The surface that the binder covered on the target, a TIGR01741 family protein from Bacillales, consisted of an exposed strand edge, the face of a neighboring helix and the loops around them. The binder was a 78-residue minibinder. None of its versions was made or assayed, so every structure and binding effect described here is a computed prediction.

Target sequence: MFELELNKIYQNITQKINDTIPVEWDIFYFNAEIYNQEGGVLFFFNTPDRSDEYIYSHDIPDVFNVSEKEYDKTYDELFHLSVELQEIFIKNNQEPWYSFDMIVTSEGKLKIHYGYTKWYQSTFGPNDRVDYFEYKYLGKKPSNENERRKFEEMKEYEEQNKS

Starting binder sequence: SRYRYDEIETLIPMALFVANARKRLERAEADGEASEEEVREAREHLEAIEALANARGEEEYLAHLREQIRITAEEVPD

The binder's first strand paired with the target's strand edge through backbone hydrogen bonds to Leu110, Ile112 and Tyr114. Its first helix lay across target Thr14, Glu24 and Trp25, and its third helix met target Leu4 and Asn7. Each candidate was made by replacing binder residues in the template, meaning the best design so far, which at first was the starting design.

The first candidate was E7R/R27E. Binder Glu7, in the strand, had rested against target Lys111 and His113, while Arg27, in the first helix, had formed a salt bridge with target Glu24. The pair ranked about level with the template and was not kept. Arg7 hydrogen-bonded to target His113, and Glu27 had no lasting contact. The two charge reversals may have offset each other, or neither may have mattered much.

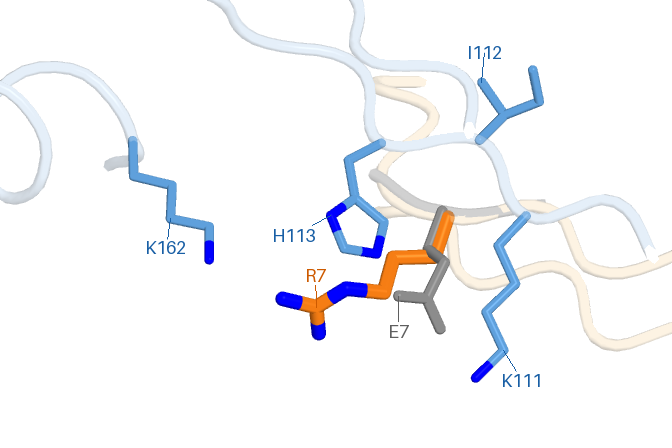
E7R is shown with the old side chain in gray, the new one in orange, and target residues including Lys111 and His113 in blue. Only one of the repeated predictions is pictured each time, with dashes for its possible hydrogen bonds; the text counts only contacts that most of the models share.

N20L/K23Y changed two polar residues of the first helix. Asn20 had touched target Glu24 and Trp25 and hydrogen-bonded to the Trp25 backbone; Lys23 had bonded to the backbone of target Ile21 and touched Val23 and Glu24. This candidate was a far poorer predicted binder and could not be placed reliably on the target. Lost hydrogen bonds were a plausible cause, though neither replacement could be singled out.

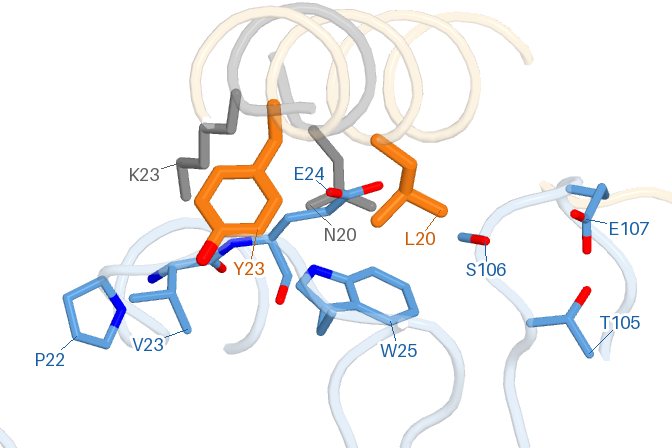
N20L/K23Y is laid onto the template's pose, near target Val23, Glu24 and Trp25.

N20V alone exchanged the amide that bonded to target Trp25 for a small, branched hydrocarbon. It ranked far worse, with no dependable binding arrangement. Valine has no side-chain hydrogen bond to offer, which suggested that the amide mattered.

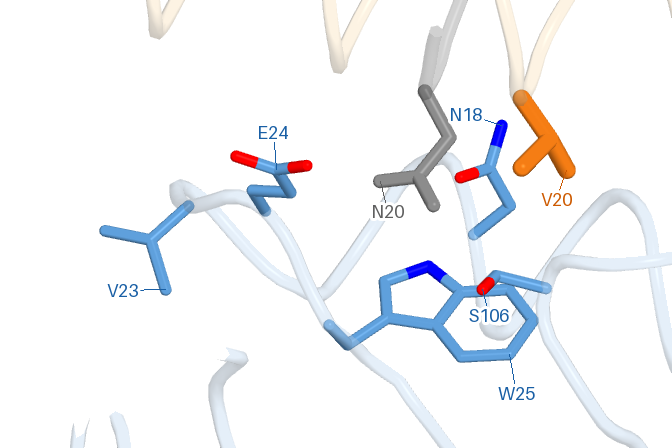
N20V is shown with target Asn18, Glu24, Trp25 and Ser106.

Y3D/N20F put an aromatic ring at the same helix position and also replaced strand residue Tyr3, whose backbone had bonded to target Gln94 and Glu95. Together they were predicted to impair binding severely, and the binder's placement was uncertain. The result fitted a need for asparagine at position 20, although Asp3 may have contributed.

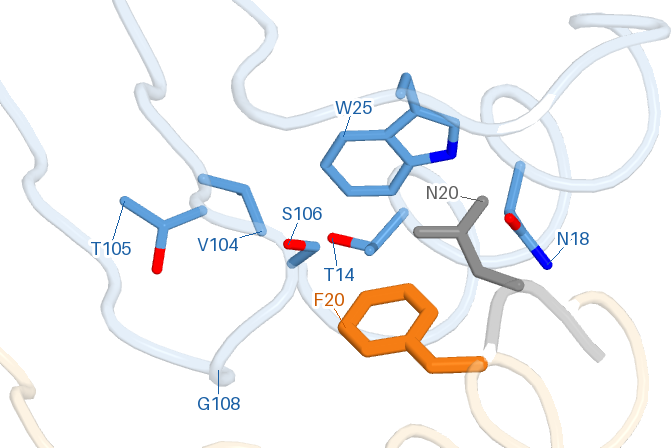
N20F appears among target Thr14, Asn18, Trp25 and Ser106.

D6I replaced a strand aspartate whose backbone had paired with target Tyr114. The candidate ranked worse. Ile6 leaned on Tyr114 but paired with target Ile112 instead, and the binder shifted, losing the hydrogen bonds of its Tyr3. The hydrophobic side chain seemed to favor a different, less suitable alignment of the strands.

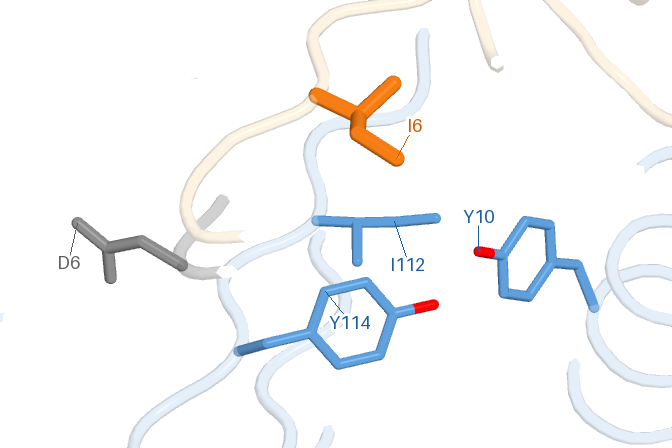
D6I is shown with the old binder laid onto the new pose, beside target Tyr10, Ile112 and Tyr114.

R27L put leucine in place of the first-helix arginine that had formed a salt bridge with target Glu24. This replacement was predicted to improve binding, and the candidate became the template. Leu27 made no persistent contact with the target, so the contacts did not explain the gain, but the salt bridge appeared dispensable.

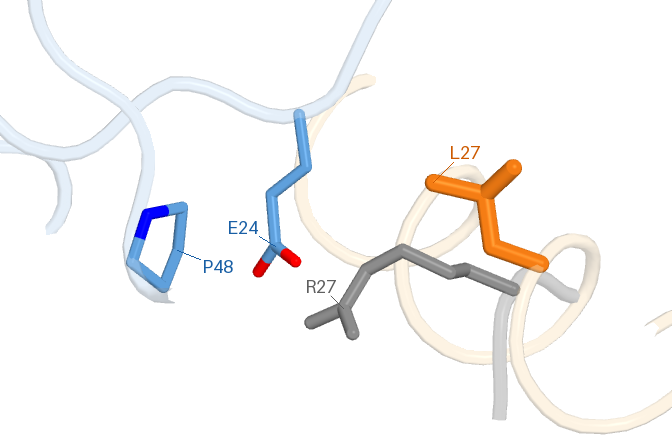
R27L is shown with target Glu24 and Pro48.

T10V swapped a hydroxyl for a methyl group in the strand, where Thr10 had touched target Tyr10 and Leu110 and paired with the Leu110 backbone. The result was a poorer predicted binder. Val10 preserved those contacts, but binder Glu9 and Leu11 lost their packing against target Lys111 and Lys109. The hydroxyl may have helped to seat this stretch of strand.

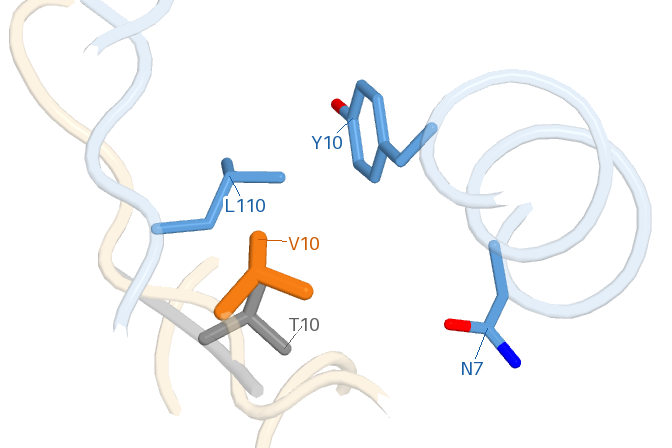
T10V appears beside target Asn7, Tyr10 and Leu110.

T10V/N20V combined that replacement beside target Leu110 with removal of the amide bonded to target Trp25. It ranked far worse than the template and yielded no trustworthy complex. Each valine had been unfavorable alone, and nothing suggested that one compensated for the other.

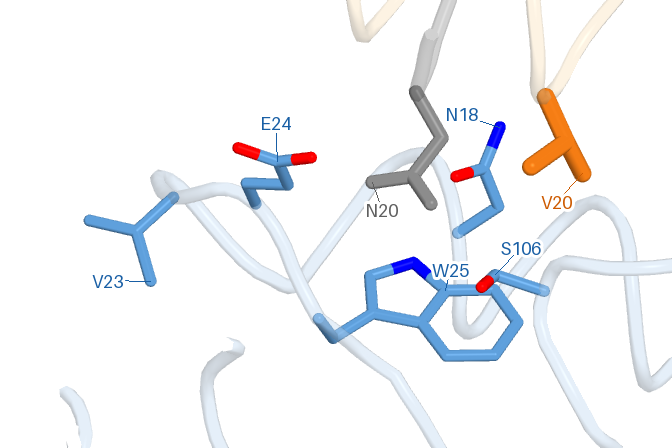
The N20V replacement of this pair is shown near target Glu24 and Trp25.

E58D shortened an acidic side chain in the third helix, where Glu58 had made no sustained contact with the target. Predicted binding was essentially unchanged, and the template stayed as it was. Asp58 did not engage the target either. Preserving the charge at a position with no firm partner probably disturbed little.

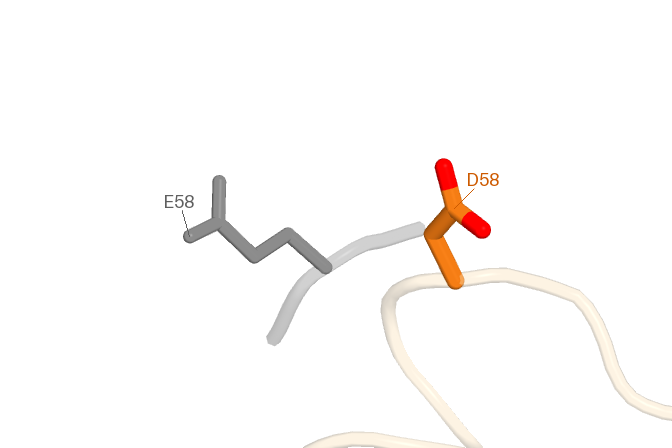
E58D is shown with no target residue close enough to be drawn.

N20V was then made alone on the template carrying Leu27, in which Asn20 both touched and hydrogen-bonded to target Trp25. Again it was predicted to impair binding greatly. Val20 only grazed target Asn18, Trp25 and Ser106, and binder Ile12 lost contact with target Tyr10 and Gln11. Like the leucine and phenylalanine candidates, this pointed to a polar interaction that hydrophobic bulk could not replace.

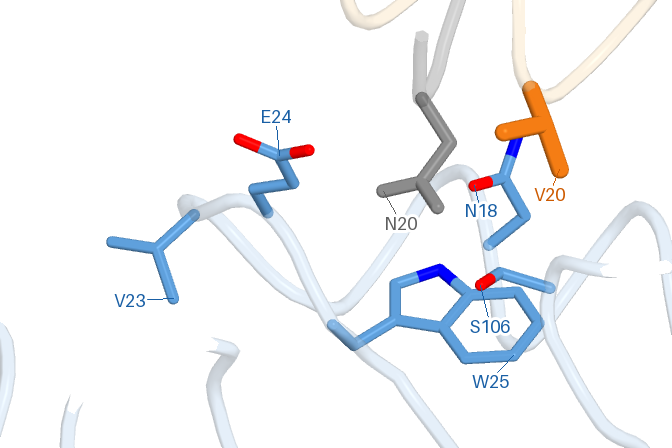
N20V appears with target Asn18, Val23, Glu24, Trp25 and Ser106.

E9L placed leucine in the strand where Glu9 had lain against target Lys111. The candidate was a much poorer predicted binder, and its position on the target was too uncertain to assign contacts to Leu9. A negative side chain is a natural partner for lysine, so losing that attraction may have weakened the pairing of the strands.

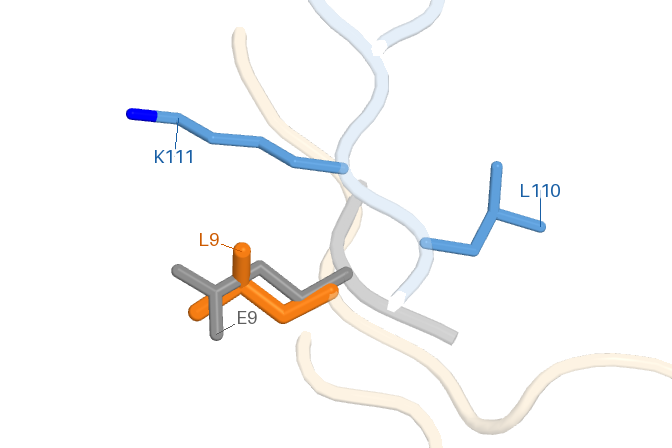
E9L is shown beside target Leu110 and Lys111.

L16E introduced a charge into the first helix, where Leu16 had rested on target Gln11 and Gln15. It ranked worse. Glu16 only brushed those residues and target Asn18. Leucine probably covered this face of the target helix better than a carboxylate, which prefers to stay in water.

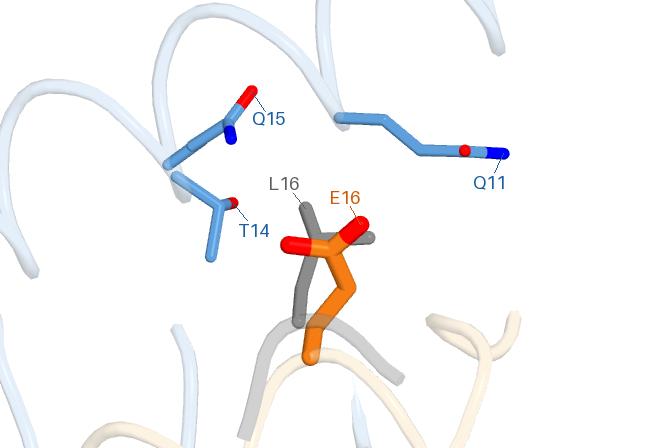
L16E appears near target Gln11, Thr14 and Gln15.

H64L changed a third-helix histidine that had no regular partner on the target. The result was a better predicted binder and became the template, now carrying R27L/H64L. Leu64 also stayed clear of the target, while binder Arg2 gained contacts with target Asn93 and Gln94, and binder Arg4 with target Ser163. Leucine favors helices and may have steadied the binder's fold, but no direct contact accounted for the gain.

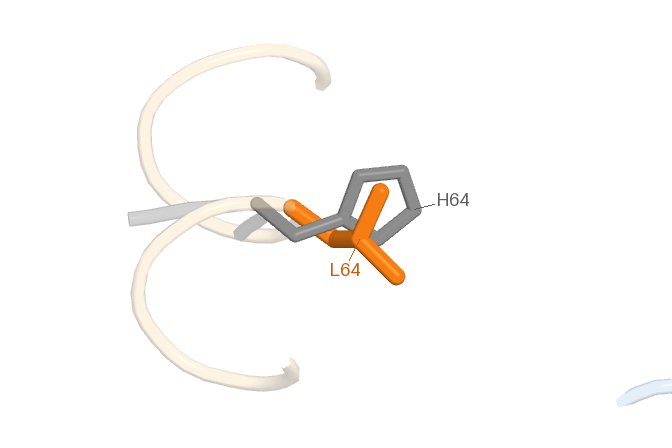
H64L is shown with no target residue near enough to appear.

M14S/R56E altered two loop residues of the binder. Met14 had lightly touched target Ser106 and Glu107, and Arg56 had made no lasting contact. The pair ranked better, and both replacements joined the template. Neither new residue held on to the target, but binder Asn20 gained a hydrogen bond to the backbone of target Ser106, Phe17 reached target Glu107, and Ile12 reached target Thr14. The first helix may have settled more favorably against the target loop, though the credit could not be divided between the replacements.

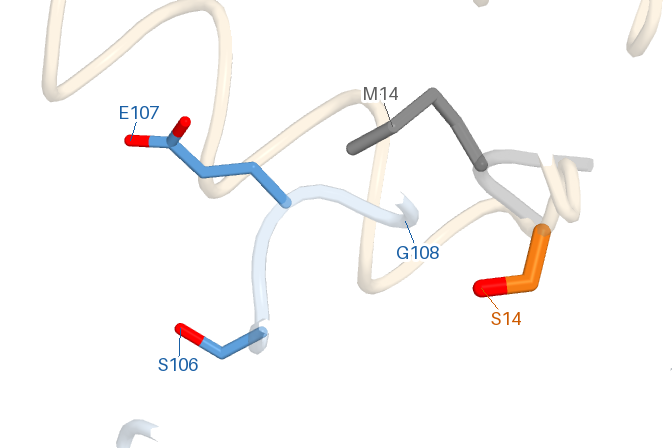
M14S is shown beside target Ser106, Glu107 and Gly108.

D6E lengthened the strand aspartate whose backbone paired with target Tyr114. It made no appreciable difference to the ranking and was not carried forward. Glu6 kept that pairing and added a hydrogen bond from its backbone to target His113. Set beside D6I, this suggested that an acidic residue of either length preserved the alignment of the strands.

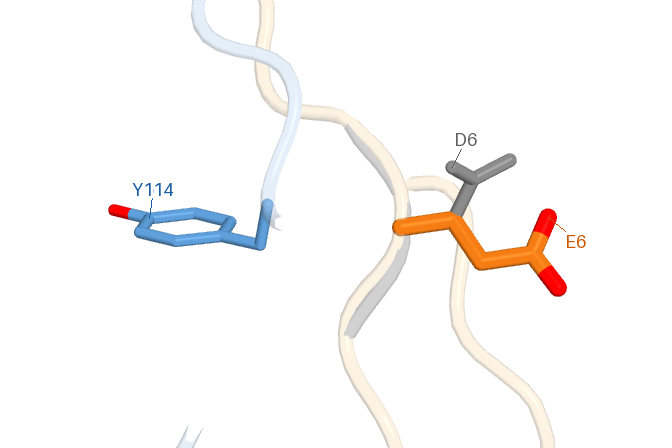
D6E appears next to target Tyr114.

I49S put a small polar residue in the second helix, where Ile49 had sat against target Gly108. This was predicted to impair binding. Ser49 made no stable target contact, and binder Leu11 and Ile12 lost their packing against target Lys109 and Thr14, respectively. Glycine leaves the backbone exposed, and covering it probably required a larger, nonpolar side chain.

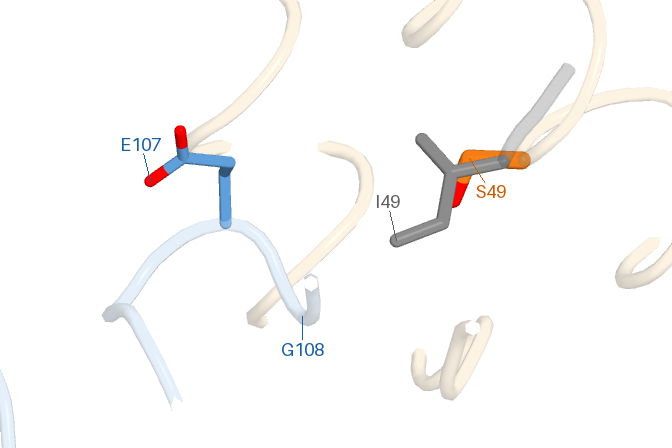
I49S is shown with target Glu107 and Gly108.

R4E reversed a charge in the strand. Arg4 had lain against target Glu95 and Tyr116 and hydrogen-bonded to the backbone of target Asn161. The candidate ranked far worse. Glu4 kept none of those contacts, and binder Ser1 and Arg2 lost hydrogen bonds to target Gln94 and Asn93. Repulsion from Glu95 may have loosened this whole end of the binder.

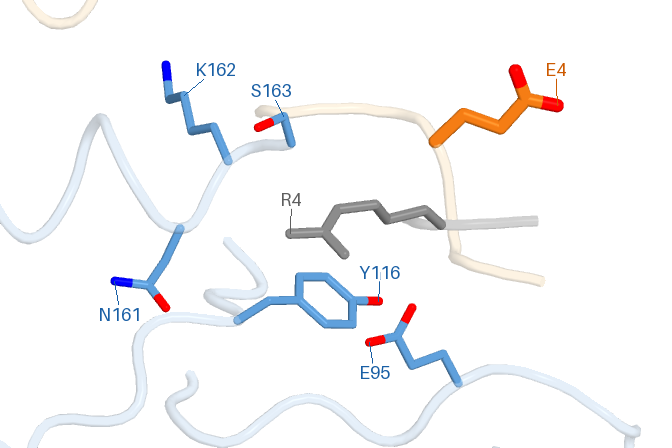
R4E appears among target Glu95, Tyr116 and Asn161.

L65F enlarged a third-helix leucine that had touched target Glu3 and Asn7. It was neither a better nor a poorer predicted binder, so the template was retained. Phe65 additionally reached target Met1 and Leu4, but binder Leu11 lost its hydrogen bond to target Asn7, and binder Glu58 its contact with Leu4. The gains and losses may have cancelled.

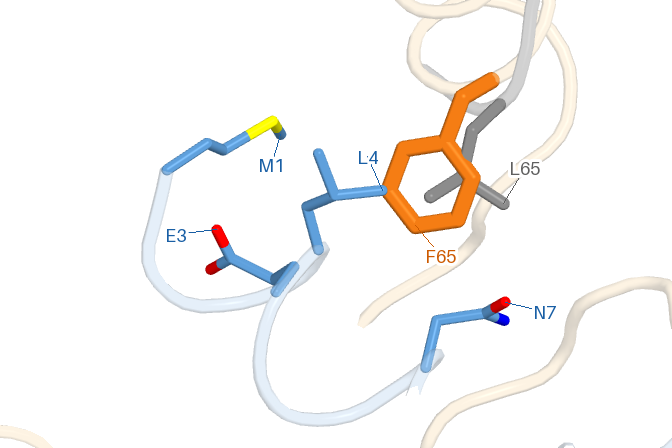
L65F is shown with target Met1, Glu3, Leu4 and Asn7.

The best design overall carried M14S/R27L/R56E/H64L. It ranked far better than the starting design, and its interface was predicted with confidence.

Final binder sequence: SRYRYDEIETLIPSALFVANARKRLELAEADGEASEEEVREAREHLEAIEALANAEGEEEYLALLREQIRITAEEVPD

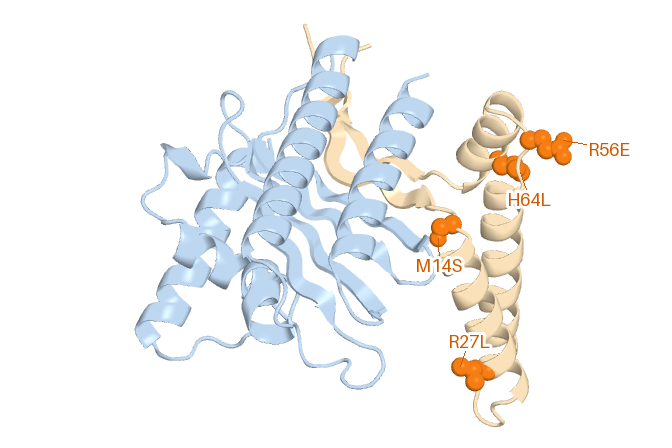
The whole final complex is shown with the target in pale blue, the binder in pale orange, and the side chains that differ from the start as orange spheres.

Against this target, the predictions favored a binder strand paired with the edge from target Leu110 to Tyr114. Along that binder strand they favored arginine at position 4 beside target Glu95, an acidic residue at 6, glutamate at 9 for a salt bridge with target Lys111, and threonine over valine at 10. Binder Tyr5, Ile12 and Phe17 supplied hydrophobic packing, though they were never varied. In the helices, the preferred residues were leucine at 16, isoleucine at 49 over target Gly108, either leucine or phenylalanine at 65, and asparagine at 20, which bonded to the backbone of target Trp25 at the start and of Ser106 at the end.

The replacements that were kept all lay at positions without lasting target contact in the final complex. The predictions therefore favored preserving the central interface and adjusting its surroundings, while avoiding hydrophobic residues at binder positions 6, 9 and 20, negative charge at 4 and 16, and a small polar residue at 49.